The target is human SET domain-containing protein 9 (SETD9). Its site is a largely hydrophobic surface of helices and loops, paired here with an 85-residue minibinder.

Target sequence: MPGRLLRGLWQRWRRYKYRFVPWIALNLSHNPRTLRYVPEESKDKVISDEDVLGTLLKVFQALFLNDFNKQSEILSMLPESVKSKYQDLLAVEHQGVKLLENRHQQQSTFKPEEILYKTLGFSVAQATSSLISAGKGVFVTKGLVPKGAVVSMYPGTVYQKYEPIFFQSIGNPFIFRCLDGVLIDGNDKGISKVVYRSCNGRDRLGPLKMSDSTWLTSEIHNPLAVGQYVNNCSNDRAANVCYQEFDVPAVFPIELKQYLPNIAYSYDKQSPLRCVVLVALRDINQGEELFSNYYTIVS

Starting binder: KVRITIEGSMVDYKAMYKIHQIIDRANQIARSLGGEVLIEFRYSGKTFTGKITVEGLSEEDAERFAEQIRKIAEQLGVKVEVTIE

A model of the two together, with the target as the first chain:
Amino acid sequence: MPGRLLRGLWQRWRRYKYRFVPWIALNLSHNPRTLRYVPEESKDKVISDEDVLGTLLKVFQALFLNDFNKQSEILSMLPESVKSKYQDLLAVEHQGVKLLENRHQQQSTFKPEEILYKTLGFSVAQATSSLISAGKGVFVTKGLVPKGAVVSMYPGTVYQKYEPIFFQSIGNPFIFRCLDGVLIDGNDKGISKVVYRSCNGRDRLGPLKMSDSTWLTSEIHNPLAVGQYVNNCSNDRAANVCYQEFDVPAVFPIELKQYLPNIAYSYDKQSPLRCVVLVALRDINQGEELFSNYYTIVS
Amino acid sequence: KVRITIEGSMVDYKAMYKIHQIIDRANQIARSLGGEVLIEFRYSGKTFTGKITVEGLSEEDAERFAEQIRKIAEQLGVKVEVTIE
């Protein structure tokens, strides 16, 4: 590795090379949040990738089982290795024609926020921010968030560092820039919304979705997928979460991908899907708003 | 279904802003008619191709939508290709 001075020049060059995206010139003068950036020298991992994966699998599994009667059609189209994980539940559903009459009178599903609480011991939701003029924020609505917990996910369409982003970037304050120049467009409106839905439809395998599109709606199925509304810290509001990048491993269960709030813009799948989670820097009490230590970089 | 195809140059920023307005208006109008909008951008060198597909419109609404988009594009001086399939 070059020395400290050469490392500084390399970091500057790496930031500069990502300026080939043409939208930078059109957006930087009009919107200071157009390009969010975490400096490479910052600590971006508080917990292990294994802890992130374990948490996501636990939550996504609970969400999947909560709505299992709707999932059986999806499972019927998948390999036996996947179906065998749910063999007992499929057998009960197959034999449960008599039980359908009783299930009409039972609450068969909980709201996703309740599943999150039952699974992690806390729940989060967006609401009007405590900051004047900040619009929406994200709050702990129930329970206690322990230090090091995955609290939220940053949703959106994922662009590789070599991919241009143009129309979806105009007037868009929800672009998250990863350390290596990967971009996530977390805007739930306009062209960004349509692009995400188009990618979701492209990648769909019949009834099986390869990503969650409900973060774009009023009825969110993955309650973690509100991270685009977490506001920056300030002098008056210390950060209580940080962003942490996570690449989805190849072994990620296919039936659970429907809860990932991220989808690659490129049809070429040579790179793993990047996700970004928000991790608690301290215990966070019920009623607190989430604030991140995230810098907007003009480059 | 209705398909809008737009081609342009990424170095012509004034034209690109007008094309952005067409894309936003197309999405707004199509969704107000209950249509499902799909969109794809492809880039090659300094040029791009945008494809907007609207599904779920009646034949009457599709023709109305297509005519509105052609009129907006003409008013902005942008060439678009609008077809009904």
């Amino acid at each position: 590795m070059p020395g400290r001075l050469l490392r500084g020049l390399w970091q500057r060059w790496r930031r500069y090379k990502y300026r080939f995206v043409p939208w930078i010139a059109l957006n930087l003068s009009h919107n200071p949040r157009t390009l969010r950036y975490v400096p490479e020298e910052s600590k971006d991992k508080v917990i292990s990738d294994e802890d992130v994966l374990g948490t996501l699998l636990k939550v996504f599994q609970a969400l999947f089982l909560n709505d299992f009667n709707k999932q059986s059609e999806i499972l019927s189209m998948l390999p036996e290795s996947v179906k065998s994980k749910y063999q007992d539940l499929l057998a009960v559903e197959h034999q449960g024609v008599k039980l359908l009459e009783n299930r009409h009178q039972q609450q068969s599903t909980f709201k996703p926020e309740e599943i999150l609480y039952k699974t992690l011991g806390f729940s989060v939701a967006q609401a009007t921010s405590s900051l004047i003029s900040a619009g929406k924020g994200v709050f702990v609505t129930k329970g206690l968030v322990p230090k090091g917990a995955v609290v939220s996910m940053y949703p959106g369409t994922v662009y590789q560092k070599y991919e241009p982003i143009f129309f979806q970037s105009i007037g868009n304050p929800f672009i998250f820039r990863c350390l290596d120049g990967v971009l996530i467009d977390g805007n739930d409106k306009g062209i960004s919304k349509v692009v995400y839905r188009s990618c979701n439809g492209r990648d769909r395998l019949g009834p099986l979705k390869m990503s969650d599109s409900t973060w774009l709606t009023s009825e969110i199925h993955n309650p973690l997928a509100v991270g685009q509304y977490v506001n920056n810290c300030s002098n008056d509001r210390a950060a209580n979460v940080c962003y942490q990048e996570f690449d989805v491993p190849a072994v990620f269960p296919i039936e659970l991908k429907q809860y990932l709030p991220n989808i690659a813009y490129s049809y070429d799948k040579q790179s793993p899907l990047r996700c970004v989670v928000l991790v608690a820097l301290r215990d966070i009490n019920q009623g607190e708003e989430l604030f991140s230590n995230y810098y907007t970089i003009v480059s | 279904k209705v398909r809008i195809t737009i081609e342009g140059s990424m170095v012509d920023y004034k034209a690109m802003y007008k094309i952005h307005q067409i894309i936003d208006r197309a999405n707004q109008i199509a969704r107000s008619l209950g249509g499902e909008v799909l969109i794809e951008f492809r880039y090659s060198g300094k040029t791009f191709t945008g494809k907007i597909t609207v599904e779920g419109l009646s034949e009457e609404d599709a023709e109305r939508f297509a005519e509105q988009i052609r009129k907006i594009a003409e008013q902005l001086g942008v060439k678009v290709e609008v077809t009904i399939e």

The site includes target P164 to Q168, I170, a stretch between G190 and S198, and Y265. All structures and outcomes below are computed predictions that no measurement has verified. Each design is compared with the baseline, the best binder so far.

## Design 1

Problem: The starting binder has no reliable placement on the target, so its contacts are unknown. What does M16→F + H20→Y + D24→L, all in its first helix, do?

Solution: The combination is predicted to be harmful and is dropped. The more hydrophobic helix still leaves the placement uncertain, with no contacts to explain the result.

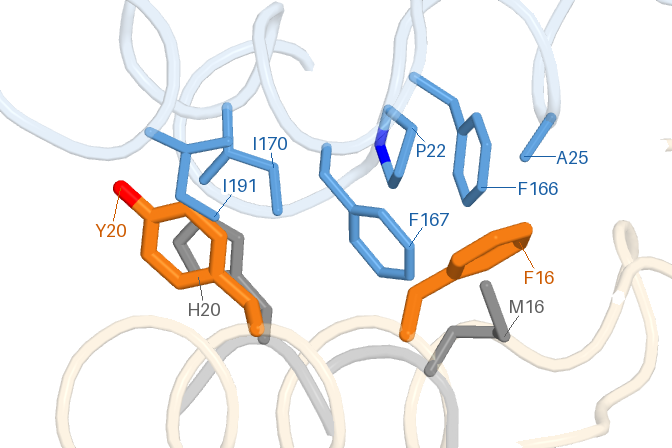
Binder M16→F + H20→Y, old side chains in gray and new in orange, with target residues including F166, F167 and I170 in blue. In every panel, a dashed line is a polar contact in that particular model; the discussion ignores those that don't recur across predictions.

## Design 2

Problem: How does the starting binder fare with I19→Y + R31→D + F41→M, spanning the first helix and second strand?

Solution: The predicted effect is negative, so the baseline stands. The model again cannot position the binder, and the cause is unclear.

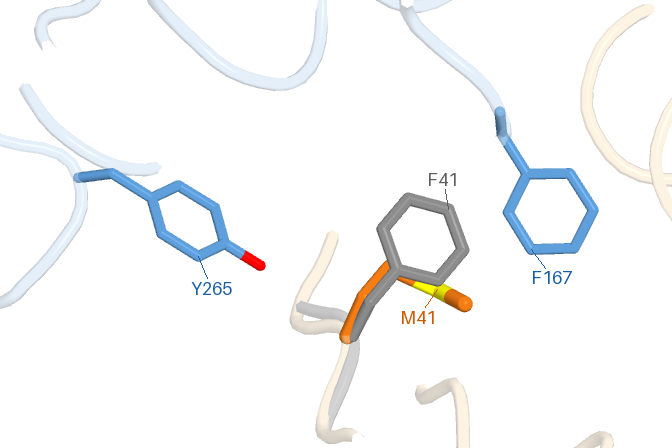
Binder F41→M with target F167 and Y265, the old binder overlaid on the new pose.

## Design 3

Problem: What about Y17→M + I39→L + F41→W, in the same helix and strand, where the original contacts are likewise unknown?

Solution: These substitutions are expected to hurt and are not kept. No dependable pose emerges, and none of the three can be blamed individually.

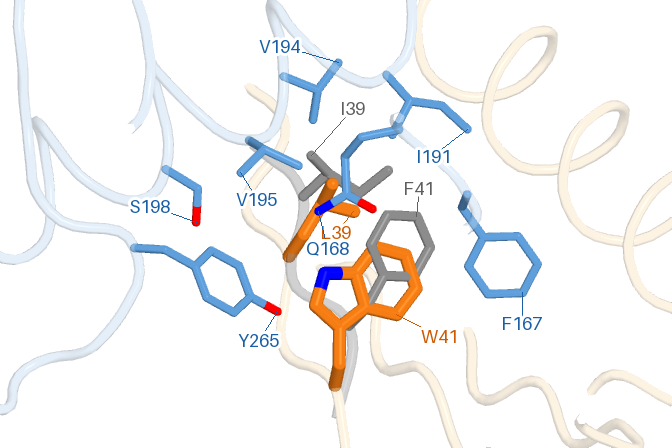
Binder I39→L + F41→W with target F167, I191, V194 and Y265.

## Design 4

Problem: Still on the starting binder, what follows from Y17→F + H20→R + F41→I + G50→V, which also reaches the third strand?

Solution: This set is expected to enhance affinity and becomes the baseline. The binder now has a well-defined pose. Its F17 rests on target I170, and its R20 hydrogen-bonds to the backbone of target F167 and I170. Binder I41 and V50 both meet target F167, while I41 also forms a backbone hydrogen bond with target Y265. Aliphatic side chains around the F167 ring plausibly anchor the complex, though the credit belongs to the set.

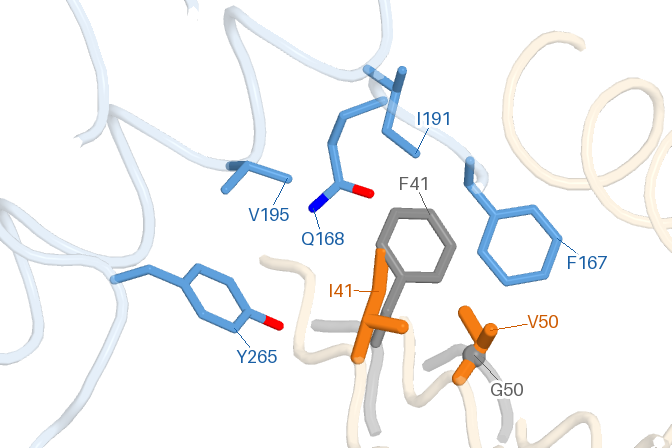
Binder F41→I + G50→V with target F167, Q168 and Y265.

## Design 5

Problem: Binder F17 touches target I170, binder I41 meets target F167 and Y265, and binder Y43, in the second strand, lies against target P164 and F166. What does F17→Y + I41→F + Y43→W do?

Solution: It is expected to reduce affinity and is discarded. The pose becomes uncertain, perhaps because three larger side chains crowd the interface.

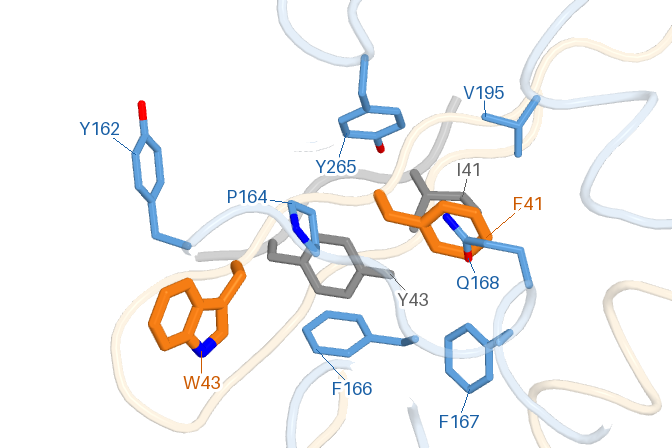
Binder I41→F + Y43→W with target P164, F166, F167 and Y265.

## Design 6

Problem: What if F17→Y + Y43→Q alters the binder residues touching target I170, P164 and F166?

Solution: The pair is predicted to be very harmful, and the baseline stays. No reliable placement remains. Losing the aromatic ring against target P164 and F166 may contribute, but that substitution is not tested alone.

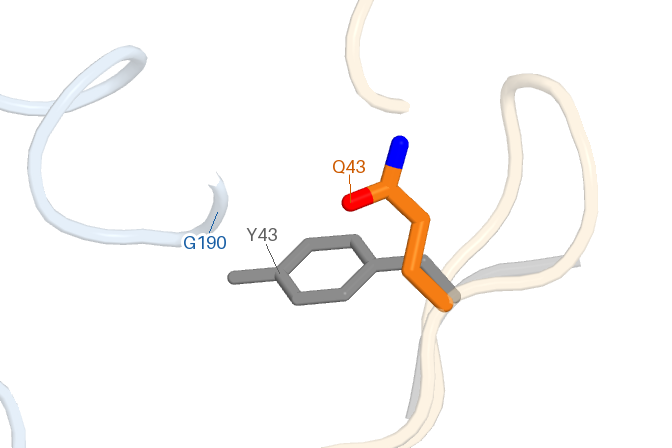
Binder Y43→Q with target G190, the old binder superimposed on the new pose.

## Design 7

Problem: F17→Y + R20→H + I41→F restores three starting residues where the binder contacts target F167, I170 and Y265. How does it compare?

Solution: The predicted effect is negative, so it is set aside. The binder loses its defined pose, suggesting that V50 cannot hold it without at least some of the accompanying substitutions.

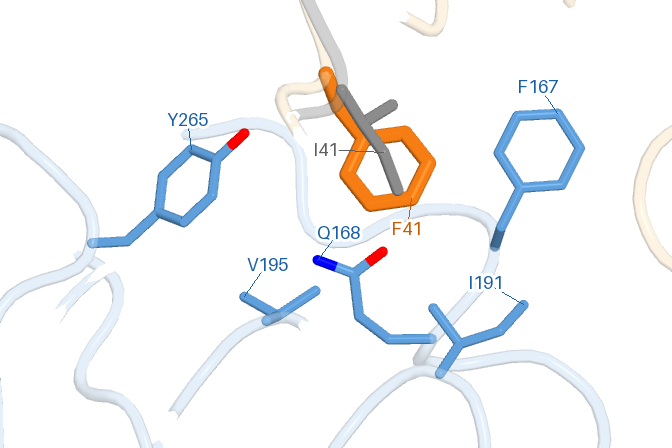
Binder I41→F with target F167, Q168 and Y265.

## Design 8

Problem: Binder V37, in the second strand, sits against target V194. What happens with V37→W?

Solution: This is expected to hurt badly, and valine stays. The model no longer places the binder with confidence. The bulky indole probably cannot fit where valine meets the target helix.

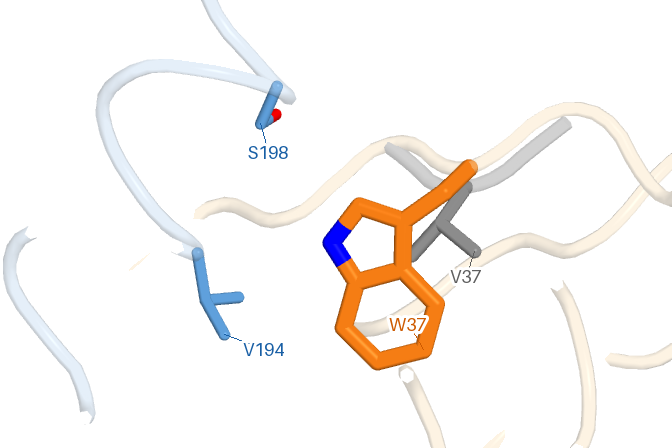
Binder V37→W with target V194 and S198, the old binder overlaid on the new pose.

## Design 9

Problem: Binder Y13, in the first helix, leans on target P22. What is the effect of Y13→I?

Solution: It is predicted to be very helpful and joins the baseline. I13 makes no lasting contact with the target, so new contacts do not explain the gain. Removing the large ring may let the helix settle more comfortably.

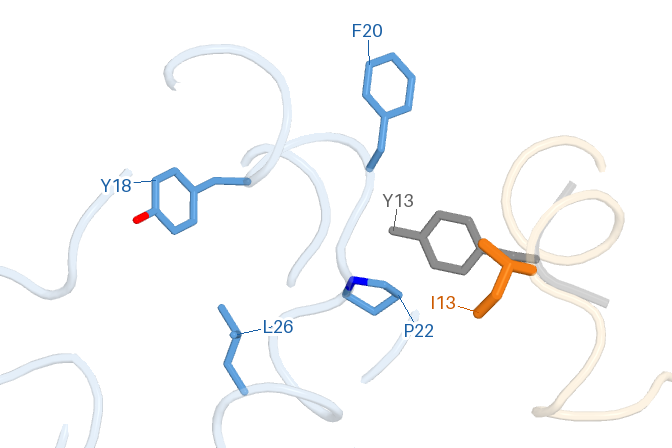
Binder Y13→I with target Y18, F20, P22 and L26.

## Design 10

Problem: Binder I41 contacts target F167 and makes a backbone hydrogen bond with target Y265. What does I41→F do alone?

Solution: It is expected to reduce affinity sharply, so isoleucine remains. F41 keeps both contacts and adds target Q168, while binder M10, M16 and R20 pick up target I24, I170 and I191, respectively. However, binder R20 loses both hydrogen bonds to the target backbone, and binder I23 leaves target F167. The larger ring seems to shift the binder, trading well-fitted interactions for less useful ones.

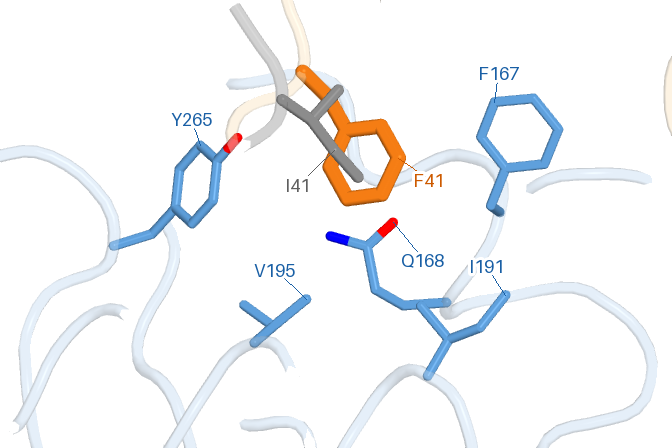
Binder I41→F with target F167, Q168, I191 and Y265.

## Design 11

Problem: Binder N27, in the first helix, only grazes target G190 and V194. How does N27→I fare?

Solution: The predicted effect is strongly positive, and the substitution is carried forward. I27 nestles against target I191 and V194. A hydrophobic side chain probably covers this nonpolar patch better than an amide, which is costly to take out of water.

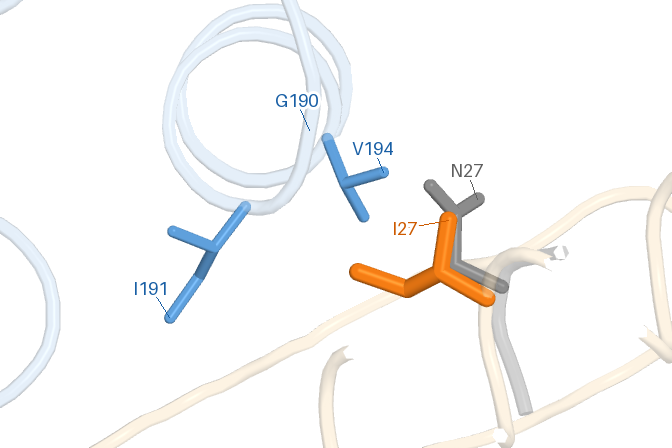
Binder N27→I with target G190, I191 and V194.

## Design 12

Problem: One helical turn away, binder I23 touches target F167 and I191. What comes of I23→Y?

Solution: Tyrosine is predicted to be very harmful and is rejected. The pose becomes unreliable, likely because a long ring with a polar tip fits poorly in this hydrophobic space.

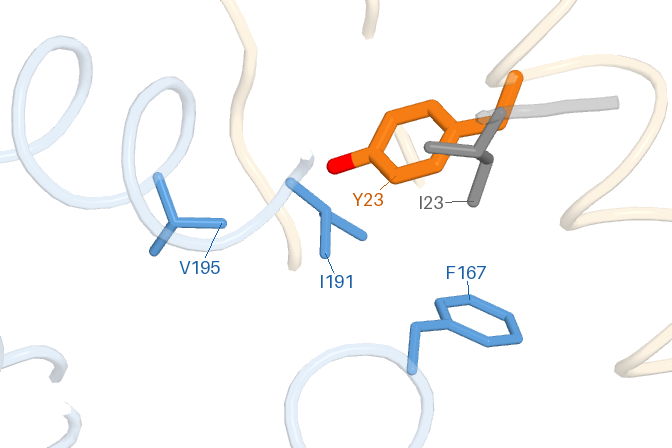
Binder I23→Y with target F167, I191 and V195.

## Design 13

Problem: Binder I27 lies on target I191 and V194. What does its isomer do, in I27→L?

Solution: The swap is predicted to be harmless, with no clear benefit, so the baseline keeps I27. Leucine holds the same partners, and binder M10, I13 and F17 gain contacts with target P164, F166 and P22, respectively. Hydrophobic character appears to matter more here than branching.

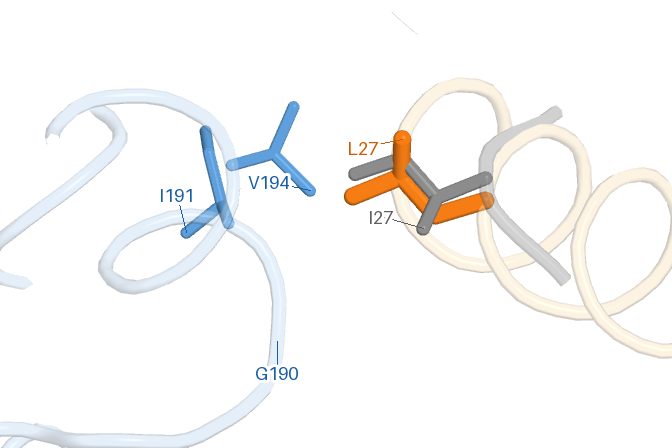
Binder I27→L with target G190, I191 and V194.

## Design 14

Problem: Binder F17 now rests against target F166 and I170. What does F17→I do?

Solution: Predicted affinity is about unchanged, and F17 is retained. I17 only brushes target L26, F166 and I170, while binder R20 gains contact with target I191. The ring seems dispensable, or the new contact may offset its loss.

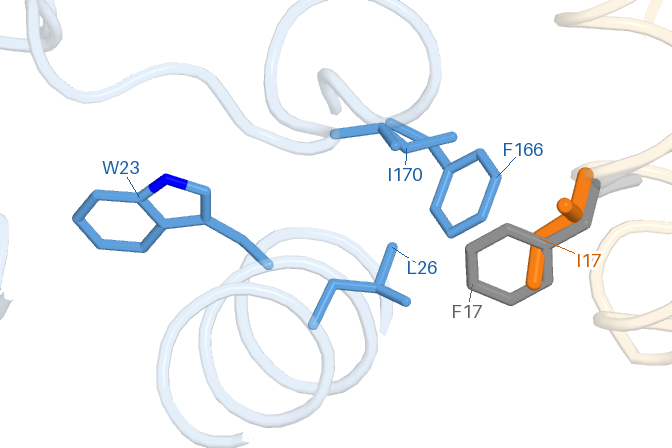
Binder F17→I with target L26, F166 and I170.

## What the target wants

Design 11 is the best overall, with far better predicted binding than the start. It carries Y13→I + Y17→F + H20→R + N27→I + F41→I + G50→V.

Final binder: KVRITIEGSMVDIKAMFKIRQIIDRAIQIARSLGGEVLIEIRYSGKTFTVKITVEGLSEEDAERFAEQIRKIAEQLGVKVEVTIE

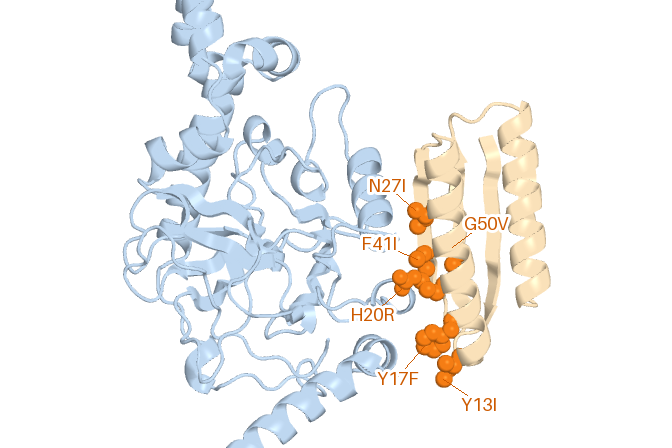
The final complex, with the target in pale blue, the binder in pale orange and side chains that differ from the start as orange spheres.

The predictions favor a hydrophobic cradle for target F167, formed by binder M16, I19, I23, I41, F48 and V50. They also favor aliphatic cover for target I191, V194 and V195, supplied by binder I23, V37, I39 and either isoleucine or leucine at 27. Binder position 17 accepts phenylalanine or isoleucine, and position 13 prefers isoleucine to tyrosine.

Polar contacts frame this core in the model. Binder R20 hydrogen-bonds to the backbone of target F167 and I170, and binder Y43 to that of target F166. Binder I39 and I41 make backbone hydrogen bonds with target S198 and Y265, and binder E36 forms a salt bridge with target R197. Binder R31 sits near the like charges of target K193 and R197, a possible liability that is never tested alone.

Above all, the predictions favor avoiding bulky aromatics at the close-fitting aliphatic positions of the binder: tyrosine at 23, tryptophan at 37 and phenylalanine at 41.